# Side-chain substitutions in a nanobody directed at a Bacteroidota aldehyde-activating protein

The site on this aldehyde-activating protein from Bacteroidota posed a problem of mixed chemistry. Its β-strands displayed aromatic and aliphatic side chains among glutamates and arginines, and the adjoining loops added further acidic groups. A binder had to cover the nonpolar patches while accommodating the charges beside them, which are costly to remove from water.

Target sequence: MNLEKCKCQNLPIDYSNFDSENFVGIDKTNGRFGEVTIRHCKNCNSFWIRYFVEYESFSESGRWFTGIIKENDIKEITPENSVEYIRSLDWYFYGGSYFRTTGKKGHGRVRVDL

Starting nanobody (VHH) sequence: QVQLVESGGGSAQPGGSLRLSCAVSGSTSGIRRMGWFRQAPGKQRELVARIFVAGNIENYADSVKGRFTISRDNGWNTVYLQSNSLKPEDSAVYYCNVLAQDRPLSGEYLYWGQGTQVTVSS

Predicted complex (target, then binder):
Amino acid sequence: MNLEKCKCQNLPIDYSNFDSENFVGIDKTNGRFGEVTIRHCKNCNSFWIRYFVEYESFSESGRWFTGIIKENDIKEITPENSVEYIRSLDWYFYGGSYFRTTGKKGHGRVRVDL
Amino acid sequence: QVQLVESGGGSAQPGGSLRLSCAVSGSTSGIRRMGWFRQAPGKQRELVARIFVAGNIENYADSVKGRFTISRDNGWNTVYLQSNSLKPEDSAVYYCNVLAQDRPLSGEYLYWGQGTQVTVSS
């Protein structure tokens, strides 16, 4: 798989590609309670940070962001720095009812707030 | 897909207690979060309590802290709300919800029950 794109990078994301999901914590910044996890792809062994937030009192507010992390960075990720970490990646995938998509590639600003 | 049925609502006196239950059926393996919300006439639906499956983390609205307790069974097939020291302002329709990632090719889905009425006399 060295230079080939793994199927875990295909959109829409097929969550069956991942064999583990480790809970990092809840990002309480601005009261949003974003769920932060790290998933492991069973095919290429990449690790993916995932940030999910849903504002239950508002329709179509759900959104997720996910991107590949370097192994050396895994231990440095906290709930509170996760949005900035995703923002710093060359690219990430995002989706959810807020964006009306099951997956798109994005860069830069991670739109997590209301 | 999940289906939710609330029970345990009814009438109470101030200072009384009610225990609400929400039975979850269908595909429960992808559940990420369960919660209780309430809506009084003319008001927006508001958070009462929720529990995140990962880490078993509880979050309460300030208005119910110390009085209400969210809990669940071991299999996450039922979520409960123990509502103590009830006040007239707790009167509302109480809804449970479940956030689940239960479809491999899509993100999370938020499922709502139909609600159960709680009435606390003044």
């Amino acid at each position: 798989m060295n230079l080939e794109k793994c199927k875990c990078q295909n959109l829409p994301i097929d969550y069956s590609n991942f064999d583990s999901e480790n809970f990092v914590g809840i990002d309480k910044t601005n009261g949003r309670f974003g769920e932060v996890t790290i998933r492991h792809c069973k095919n290429c062994n990449s690790f993916w940070i995932r940030y999910f937030v849903e504002y239950e009192s508002f329709s179509e507010s759900g959104r997720w962001f996910t991107g590949i992390i370097k192994e050396n960075d895994i231990k440095e990720i906290t709930p509170e720095n996760s949005v900035e970490y995703i923002r710093s990646l060359d690219w990430y995938f995002y989706g959810g009812s807020y964006f009306r998509t099951t997956g798109k590639k994005g860069h830069g600003r991670v739109r997590v707030d209301l | 897909q999940v289906q939710l049925v609330e029970s345990g609502g009814g009438s109470a006196q101030p200072g009384g207690s009610l225990r609400l239950s929400c039975a979850v059926s269908g595909s429960t393996s992808g559940i990420r979060r369960m919660g209780w919300f309430r809506q009084a006439p003319g008001k927006q639906r508001e958070l009462v309590a929720r529990i995140f499956v990962a880490g078993n983390i509880e979050n309460y609205a300030d208005s119910v802290k110390g009085r209400f307790t969210i809990s669940r069974d071991n299999g996450w097939n039922t979520v409960y709300l123990q509502s103590n020291s009830l006040k007239p302002e707790d009167s509302a329709v109480y809804y449970c919800n479940v956030l689940a990632q239960d479809r491999p090719l899509s993100g999370e889905y938020l499922y709502w029950g139909q609600g159960t009425q709680v009435t606390v006399s003044s």

Residues are numbered sequentially along each chain, not by an antibody numbering scheme. All structures and outcomes described here were computed, and none was measured. Each step introduced one substitution into the template, meaning the best design up to that point, and only substitutions that improved on it were carried forward.

## Step 1: L99Y

Leu99 in the binder's CDR3 packed against target Phe52. When tyrosine was evaluated in its place, the predicted verdict was a loss. The new ring still met the phenylalanine but found no additional partner, so its bulk may have been a burden.

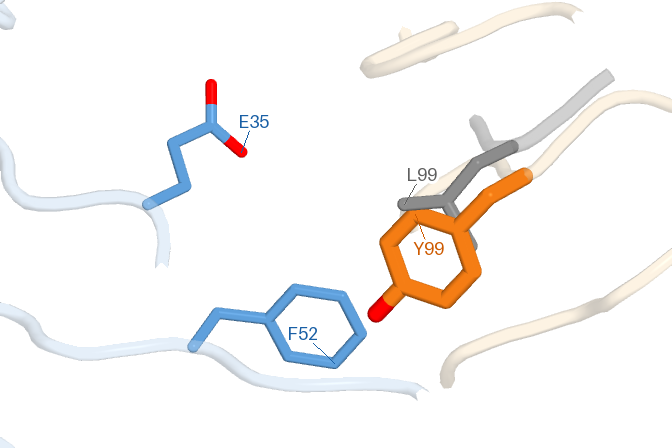
L99Y near target Glu35 and Phe52, with the old side chain in gray, the new one in orange and target residues in blue. Each close-up shows one of several predicted models, with close polar atoms joined by dashes; some don't hold up in repeat predictions, and the text doesn't count them.

## Step 2: L105E

Leu105, also in CDR3, lay against target Asp14. Glutamate was modelled here and appeared to impair binding. The variant could not be placed with confidence; repulsion between its carboxylate and the aspartate was a plausible cause.

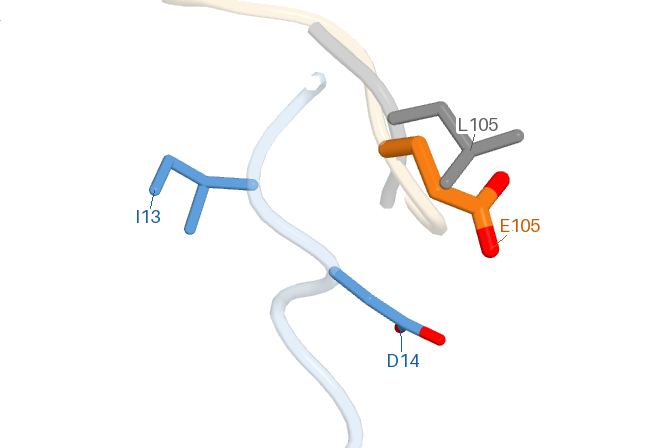
L105E with target Ile13 and Asp14.

## Step 3: R32T

Arg32 in the binder's CDR1 formed salt bridges with target Glu21 and Glu35, while lying near the like charges of target Arg39 and Arg50. With threonine introduced, the nanobody was predicted to be a much looser partner. No reliable pose emerged. Threonine is short and neutral, and losing the bridges probably outweighed any relief from repulsion.

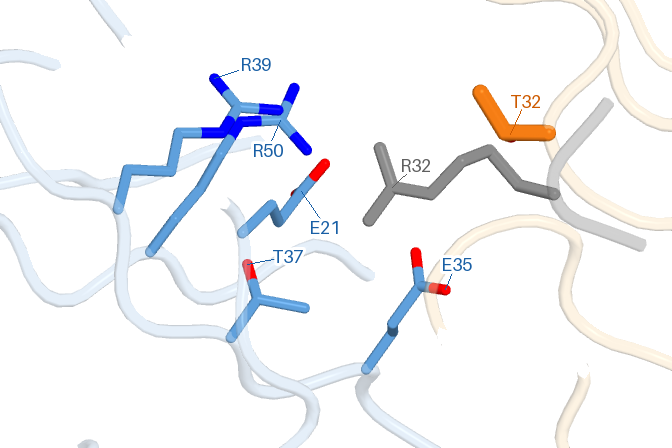
R32T with target Glu21, Glu35, Thr37, Arg39 and Arg50.

## Step 4: G55L

Gly55 in the binder's CDR2 only grazed target Phe23. Leucine was assessed there, and the computed verdict was a large loss. The binding mode became uncertain. Glycine permits backbone angles unfavorable to other residues, so leucine may have distorted the loop or simply lacked room.

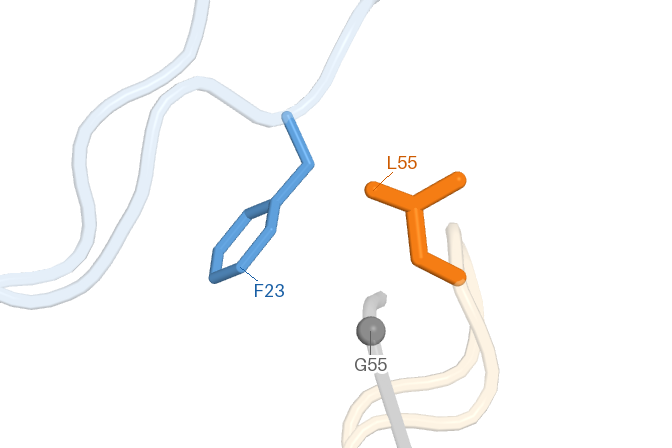
L55 replacing glycine (G55L), with target Phe23.

## Step 5: R32W

The template's Arg32, paired with target Glu21 and Glu35, was next exchanged for tryptophan. In the model, this appeared to impair binding severely, and no dependable pose was found. A large neutral residue had fared as poorly as a small one, suggesting that bulk could not replace the positive charge.

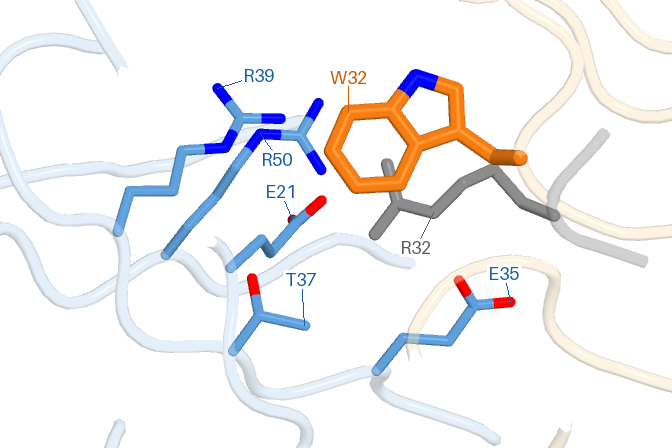
R32W with target Glu21, Glu35, Thr37, Arg39 and Arg50.

## Step 6: E108I

Glu108 in the binder's CDR3 formed a salt bridge with target Arg50 and rested on target Phe52. With isoleucine there, the nanobody was predicted to be a tighter partner, and this variant became the template.

Ile108 gave up the bridge but kept the aromatic contact. Binder Arg33 gained a hydrogen bond to the backbone of target Glu54, and binder Leu99 replaced Leu110 in packing against that glutamate. A hydrocarbon probably suited the phenylalanine better than a carboxylate did, particularly with another acid nearby.

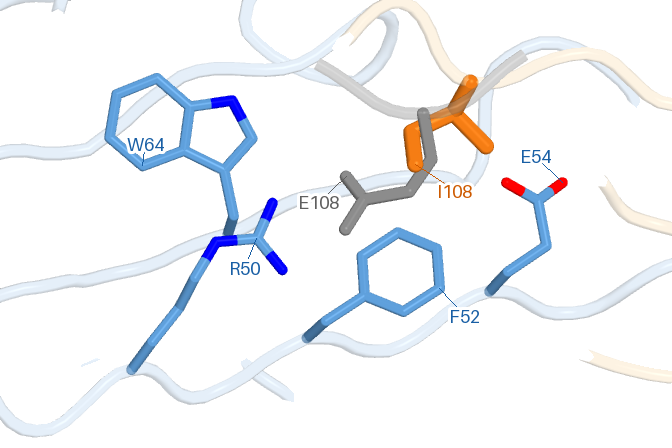
E108I with target Arg50, Phe52, Glu54 and Trp64.

## Step 7: P104R

Pro104 in the binder's CDR3 made only glancing contact with target Tyr15. Arginine was evaluated, and the predicted verdict was a large loss, with no trustworthy pose. So slight a contact did not explain the result; proline may have been holding the loop in shape.

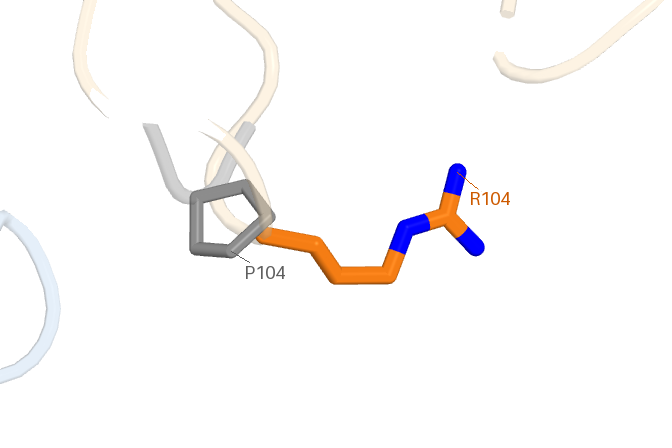
P104R, with no target residue close enough to be drawn.

## Step 8: L99N

Binder Leu99 now packed against both Phe52 and Glu54 of the target. Asparagine was modelled in its place and appeared to weaken binding. It still touched the ring and hydrogen-bonded to Glu54, against which binder Leu110 packed again, but binder Arg33 lost its bond to that residue's backbone. Together with the tyrosine result, this suggested a preference for a medium-sized aliphatic side chain.

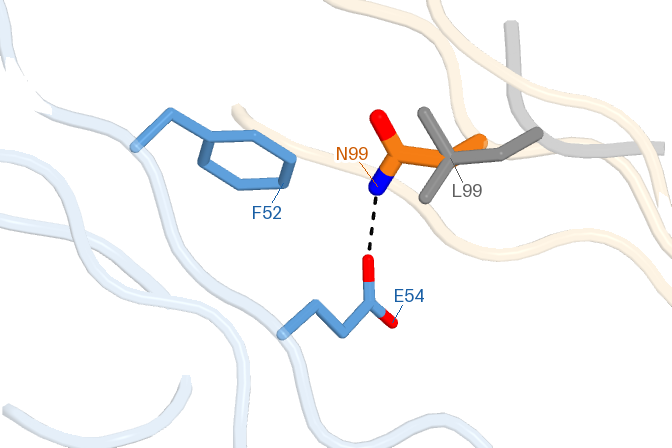
L99N with target Phe52 and Glu54.

## Step 9: R33K

Arg33 in the binder's CDR1 bridged target Glu35 and Glu56 and hydrogen-bonded to the backbone of Glu54. With lysine substituted, the nanobody was expected to be a far looser partner. Its position on the target was left unresolved. Lysine preserved the charge, but its single amine probably could not engage several acceptors as the broad guanidinium group had.

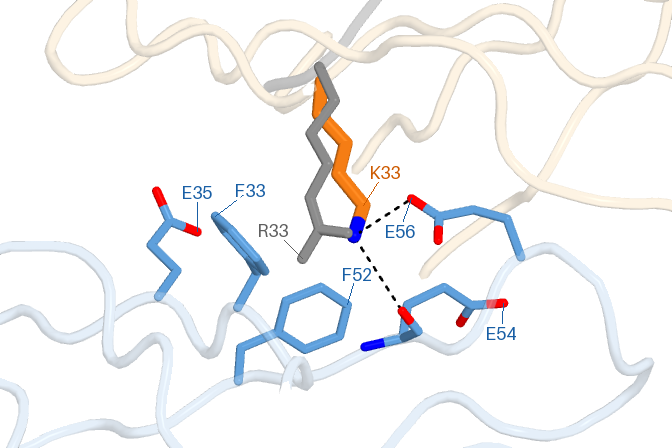
R33K with target Phe33, Glu35, Phe52, Glu54 and Glu56.

## Step 10: N97S

Asn97, at the base of the binder's CDR3, just brushed target Glu56. For serine, the computed verdict was neutral, and the template was retained. The shorter side chain made no consistent contact with the target, implying that the original had contributed little.

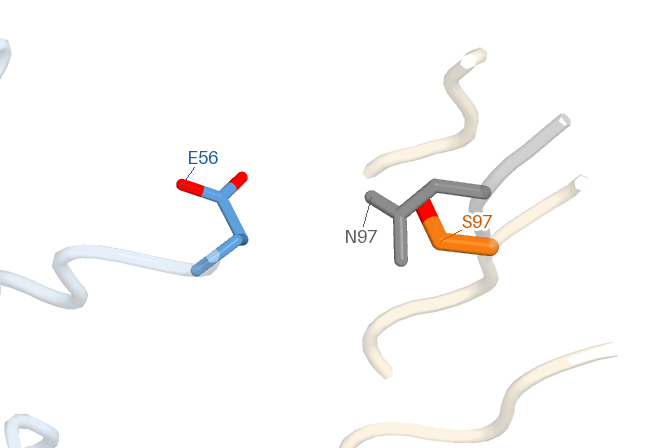
N97S with target Glu56.

## Step 11: I108P

Binder Ile108, which packed on target Phe52, was replaced by proline. In the model, this appeared to impair binding greatly. Proline still touched the ring, but binder Arg33 lost its links to target Glu35 and the Glu54 backbone, and the binder's own Phe52 parted from Glu35. The constrained backbone may have unsettled the interface well beyond this position.

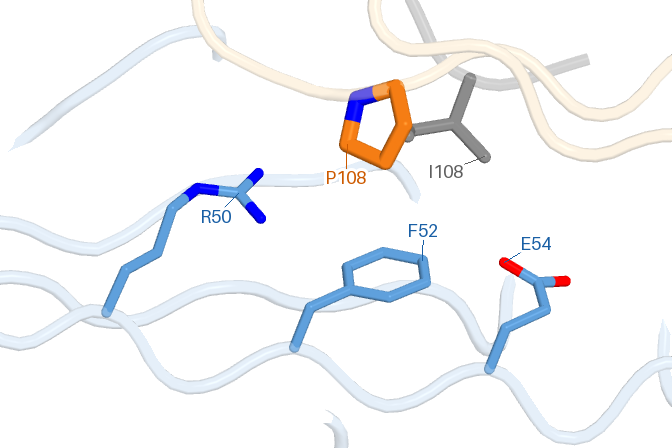
I108P with target Arg50, Phe52 and Glu54.

## Step 12: L110Y

Leu110 in the binder's CDR3 lay against target Glu56. With tyrosine introduced, the nanobody was predicted to be a much looser partner.

The pose shifted. Tyr110 hydrogen-bonded to target Glu54, and binder Leu47 met target Glu56. Binder Arg33 traded its bridges to target Glu35 and Glu56, and its backbone hydrogen bond, for a bridge to Glu54. The larger ring had apparently displaced the binder at the expense of this network.

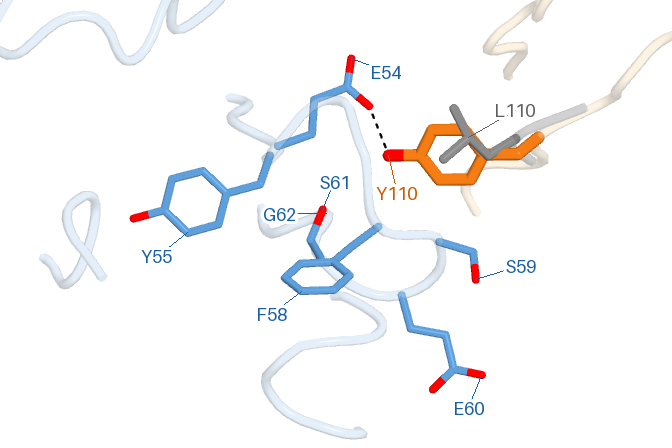
L110Y with target Glu54, Tyr55 and the segment from Phe58 to Gly62.

## Step 13: L105Y

In this template, binder Leu105 only skimmed target Tyr15. Tyrosine was assessed in its place; the predicted verdict was neutral, and leucine stayed. The ring lightly touched target Pro12 and Ile13. The position seemed peripheral, tolerating a larger neutral residue although it had not tolerated an acid.

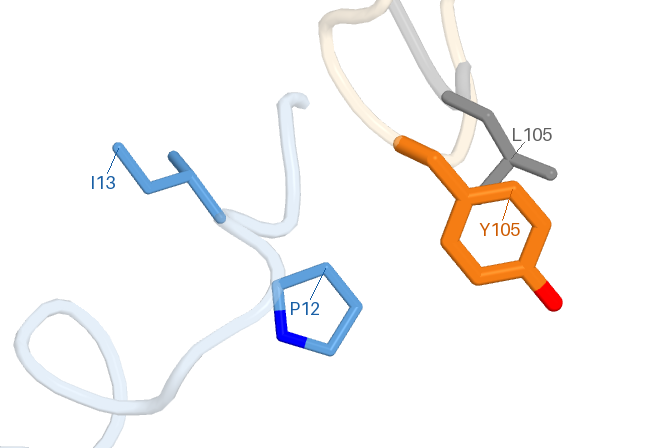
L105Y with target Pro12 and Ile13.

## Step 14: R32H

Binder Arg32 approached target Glu21 and Glu35 only marginally in this template's model. Histidine was modelled there and appeared to weaken binding sharply, leaving no convincing pose. Being shorter and mostly uncharged at neutral pH, it reinforced the inference that a long cation was needed, even where the modelled contact looked slight.

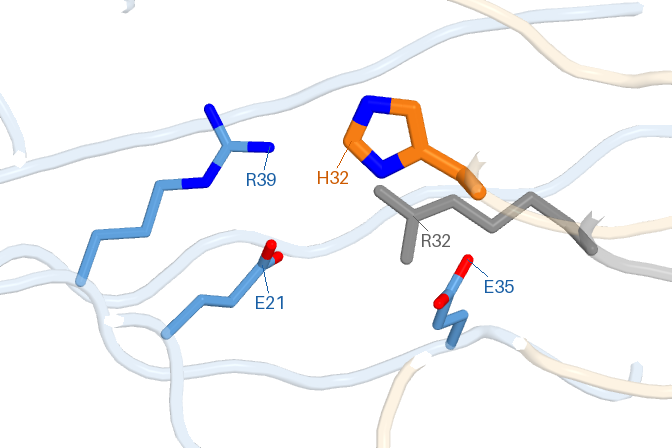
R32H with target Glu21, Glu35 and Arg39.

## Step 15: S106Q

Ser106 in the binder's CDR3 lay at the edge of contact with target Tyr15. With glutamine there, the nanobody was expected to be a far looser partner. The complex could not be modelled reliably, and the contacts offered no clear reason, although the longer side chain may have crowded the loop.

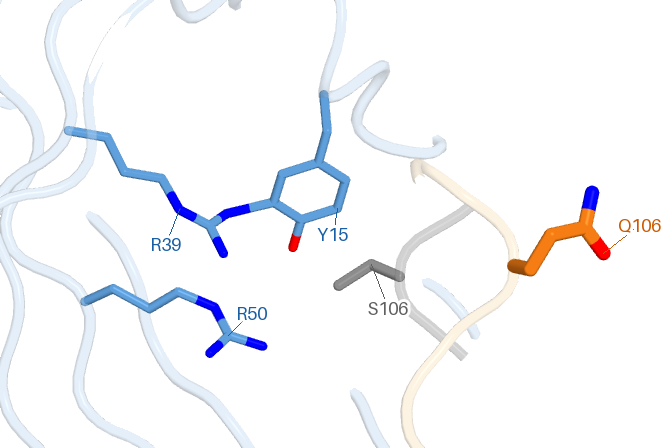
S106Q, laid onto the earlier design's pose, with target Tyr15, Arg39 and Arg50.

## Step 16: G107Q

Gly107 in the binder's CDR3 had no persistent contact with the target. Glutamine was evaluated, and the predicted verdict was a gain, making this the new template. Gln107 packed against target Thr102, while binder Pro104 formed a backbone-to-backbone hydrogen bond with target Tyr15. Replacing the flexible glycine may have steadied the loop as well as extending its reach.

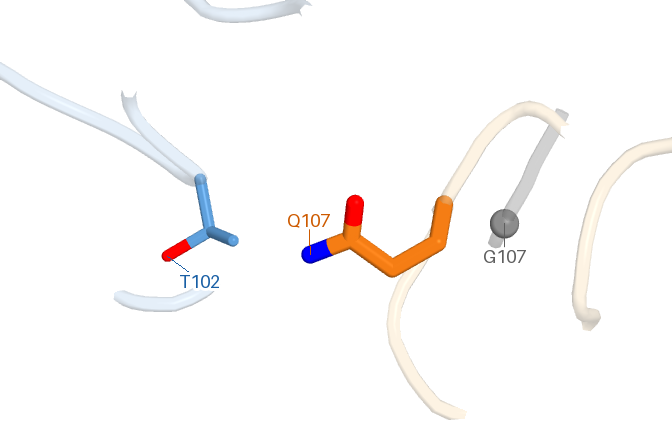
G107Q with target Thr102.

## Step 17: I108E

Binder Ile108, still resting on target Phe52, was returned to the original glutamate. In the model, the reversion appeared to impair binding severely.

The bridge to target Arg50 returned and the ring contact persisted; binder Arg33 also paired with target Glu54, and binder Arg50 met target Phe33. However, the hydrogen bonds from binder Arg33 and Pro104 to the target backbone disappeared, as did the packing of binder Leu99 on Glu54. The added ion pairs apparently could not compensate for the poorer fit.

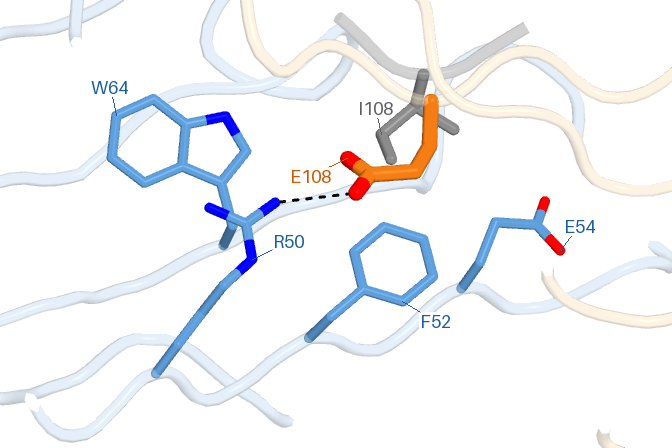
I108E with target Arg50, Phe52, Glu54 and Trp64.

## Step 18: I57V

Ile57 in the binder's CDR2 packed against target Phe23 and Ile26. With valine substituted, the nanobody was predicted to be a tighter partner, and the change was kept. Val57 retained only the Ile26 contact, but binder Leu47 gained a backbone hydrogen bond to target Ser57, and binder Arg50 bonded to the backbone of target Glu54. Removing one methylene may have let the whole face settle closer.

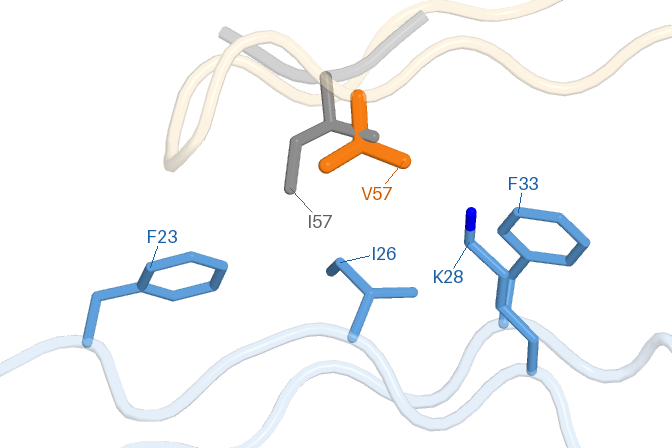
I57V with target Phe23, Ile26, Lys28 and Phe33.

## The design carrying I57V, G107Q and E108I

The best design combined these three substitutions. It was predicted to bind far better than the starting nanobody, and its interface was modelled with confidence.

Final sequence: QVQLVESGGGSAQPGGSLRLSCAVSGSTSGIRRMGWFRQAPGKQRELVARIFVAGNVENYADSVKGRFTISRDNGWNTVYLQSNSLKPEDSAVYYCNVLAQDRPLSQIYLYWGQGTQVTVSS

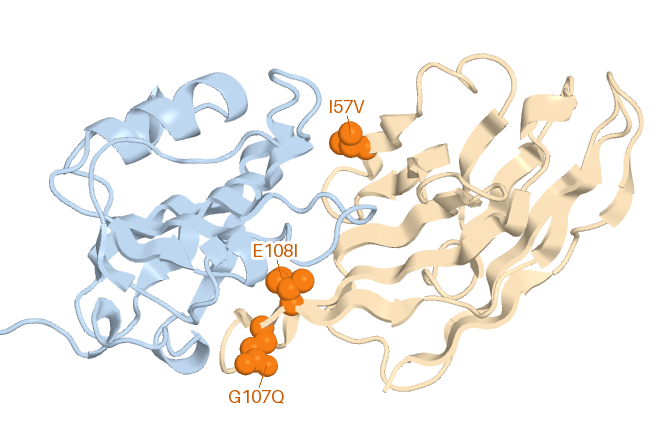
The final complex, with the target in pale blue, the binder in pale orange and the side chains that differ from the start as orange spheres.

## What the predictions favored at this site

The predictions favored arginines facing the target's acids: binder Arg32 against Glu21 and Glu35, and binder Arg33 against Glu35, Glu56 and the Glu54 backbone. No replacement tested at either position was tolerated. Binder Arg50, never varied, also engaged target Glu56 and the Glu54 backbone.

Over target Phe52, they favored aliphatic side chains at binder positions 99 and 108, even at the cost of a salt bridge. In CDR2, the smaller Val57 suited target Ile26, while the untested binder residues Phe52, Ala54 and Asn59 helped cover the patch formed by target Phe23, Ile26 and Phe33. Framework Phe37 and Trp112 packed on target Glu56, and Arg45 and Leu47 made backbone hydrogen bonds with target Ser57.

In CDR3, the models preferred glutamine to glycine at 107, although its contact with target Thr102 was not among the final design's main interactions. They also favored retaining Pro104 and Ser106 near target Tyr15, and Gly55 in CDR2, since light contact did not make a residue dispensable. The substitutions to avoid were glutamate at binder position 105 or 108, proline at 108, tyrosine at 99 or 110, and asparagine at 99. Overall, the predictions favored a closely seated face, with hydrogen bonds to the target's backbone, over added bulk or extra ion pairs.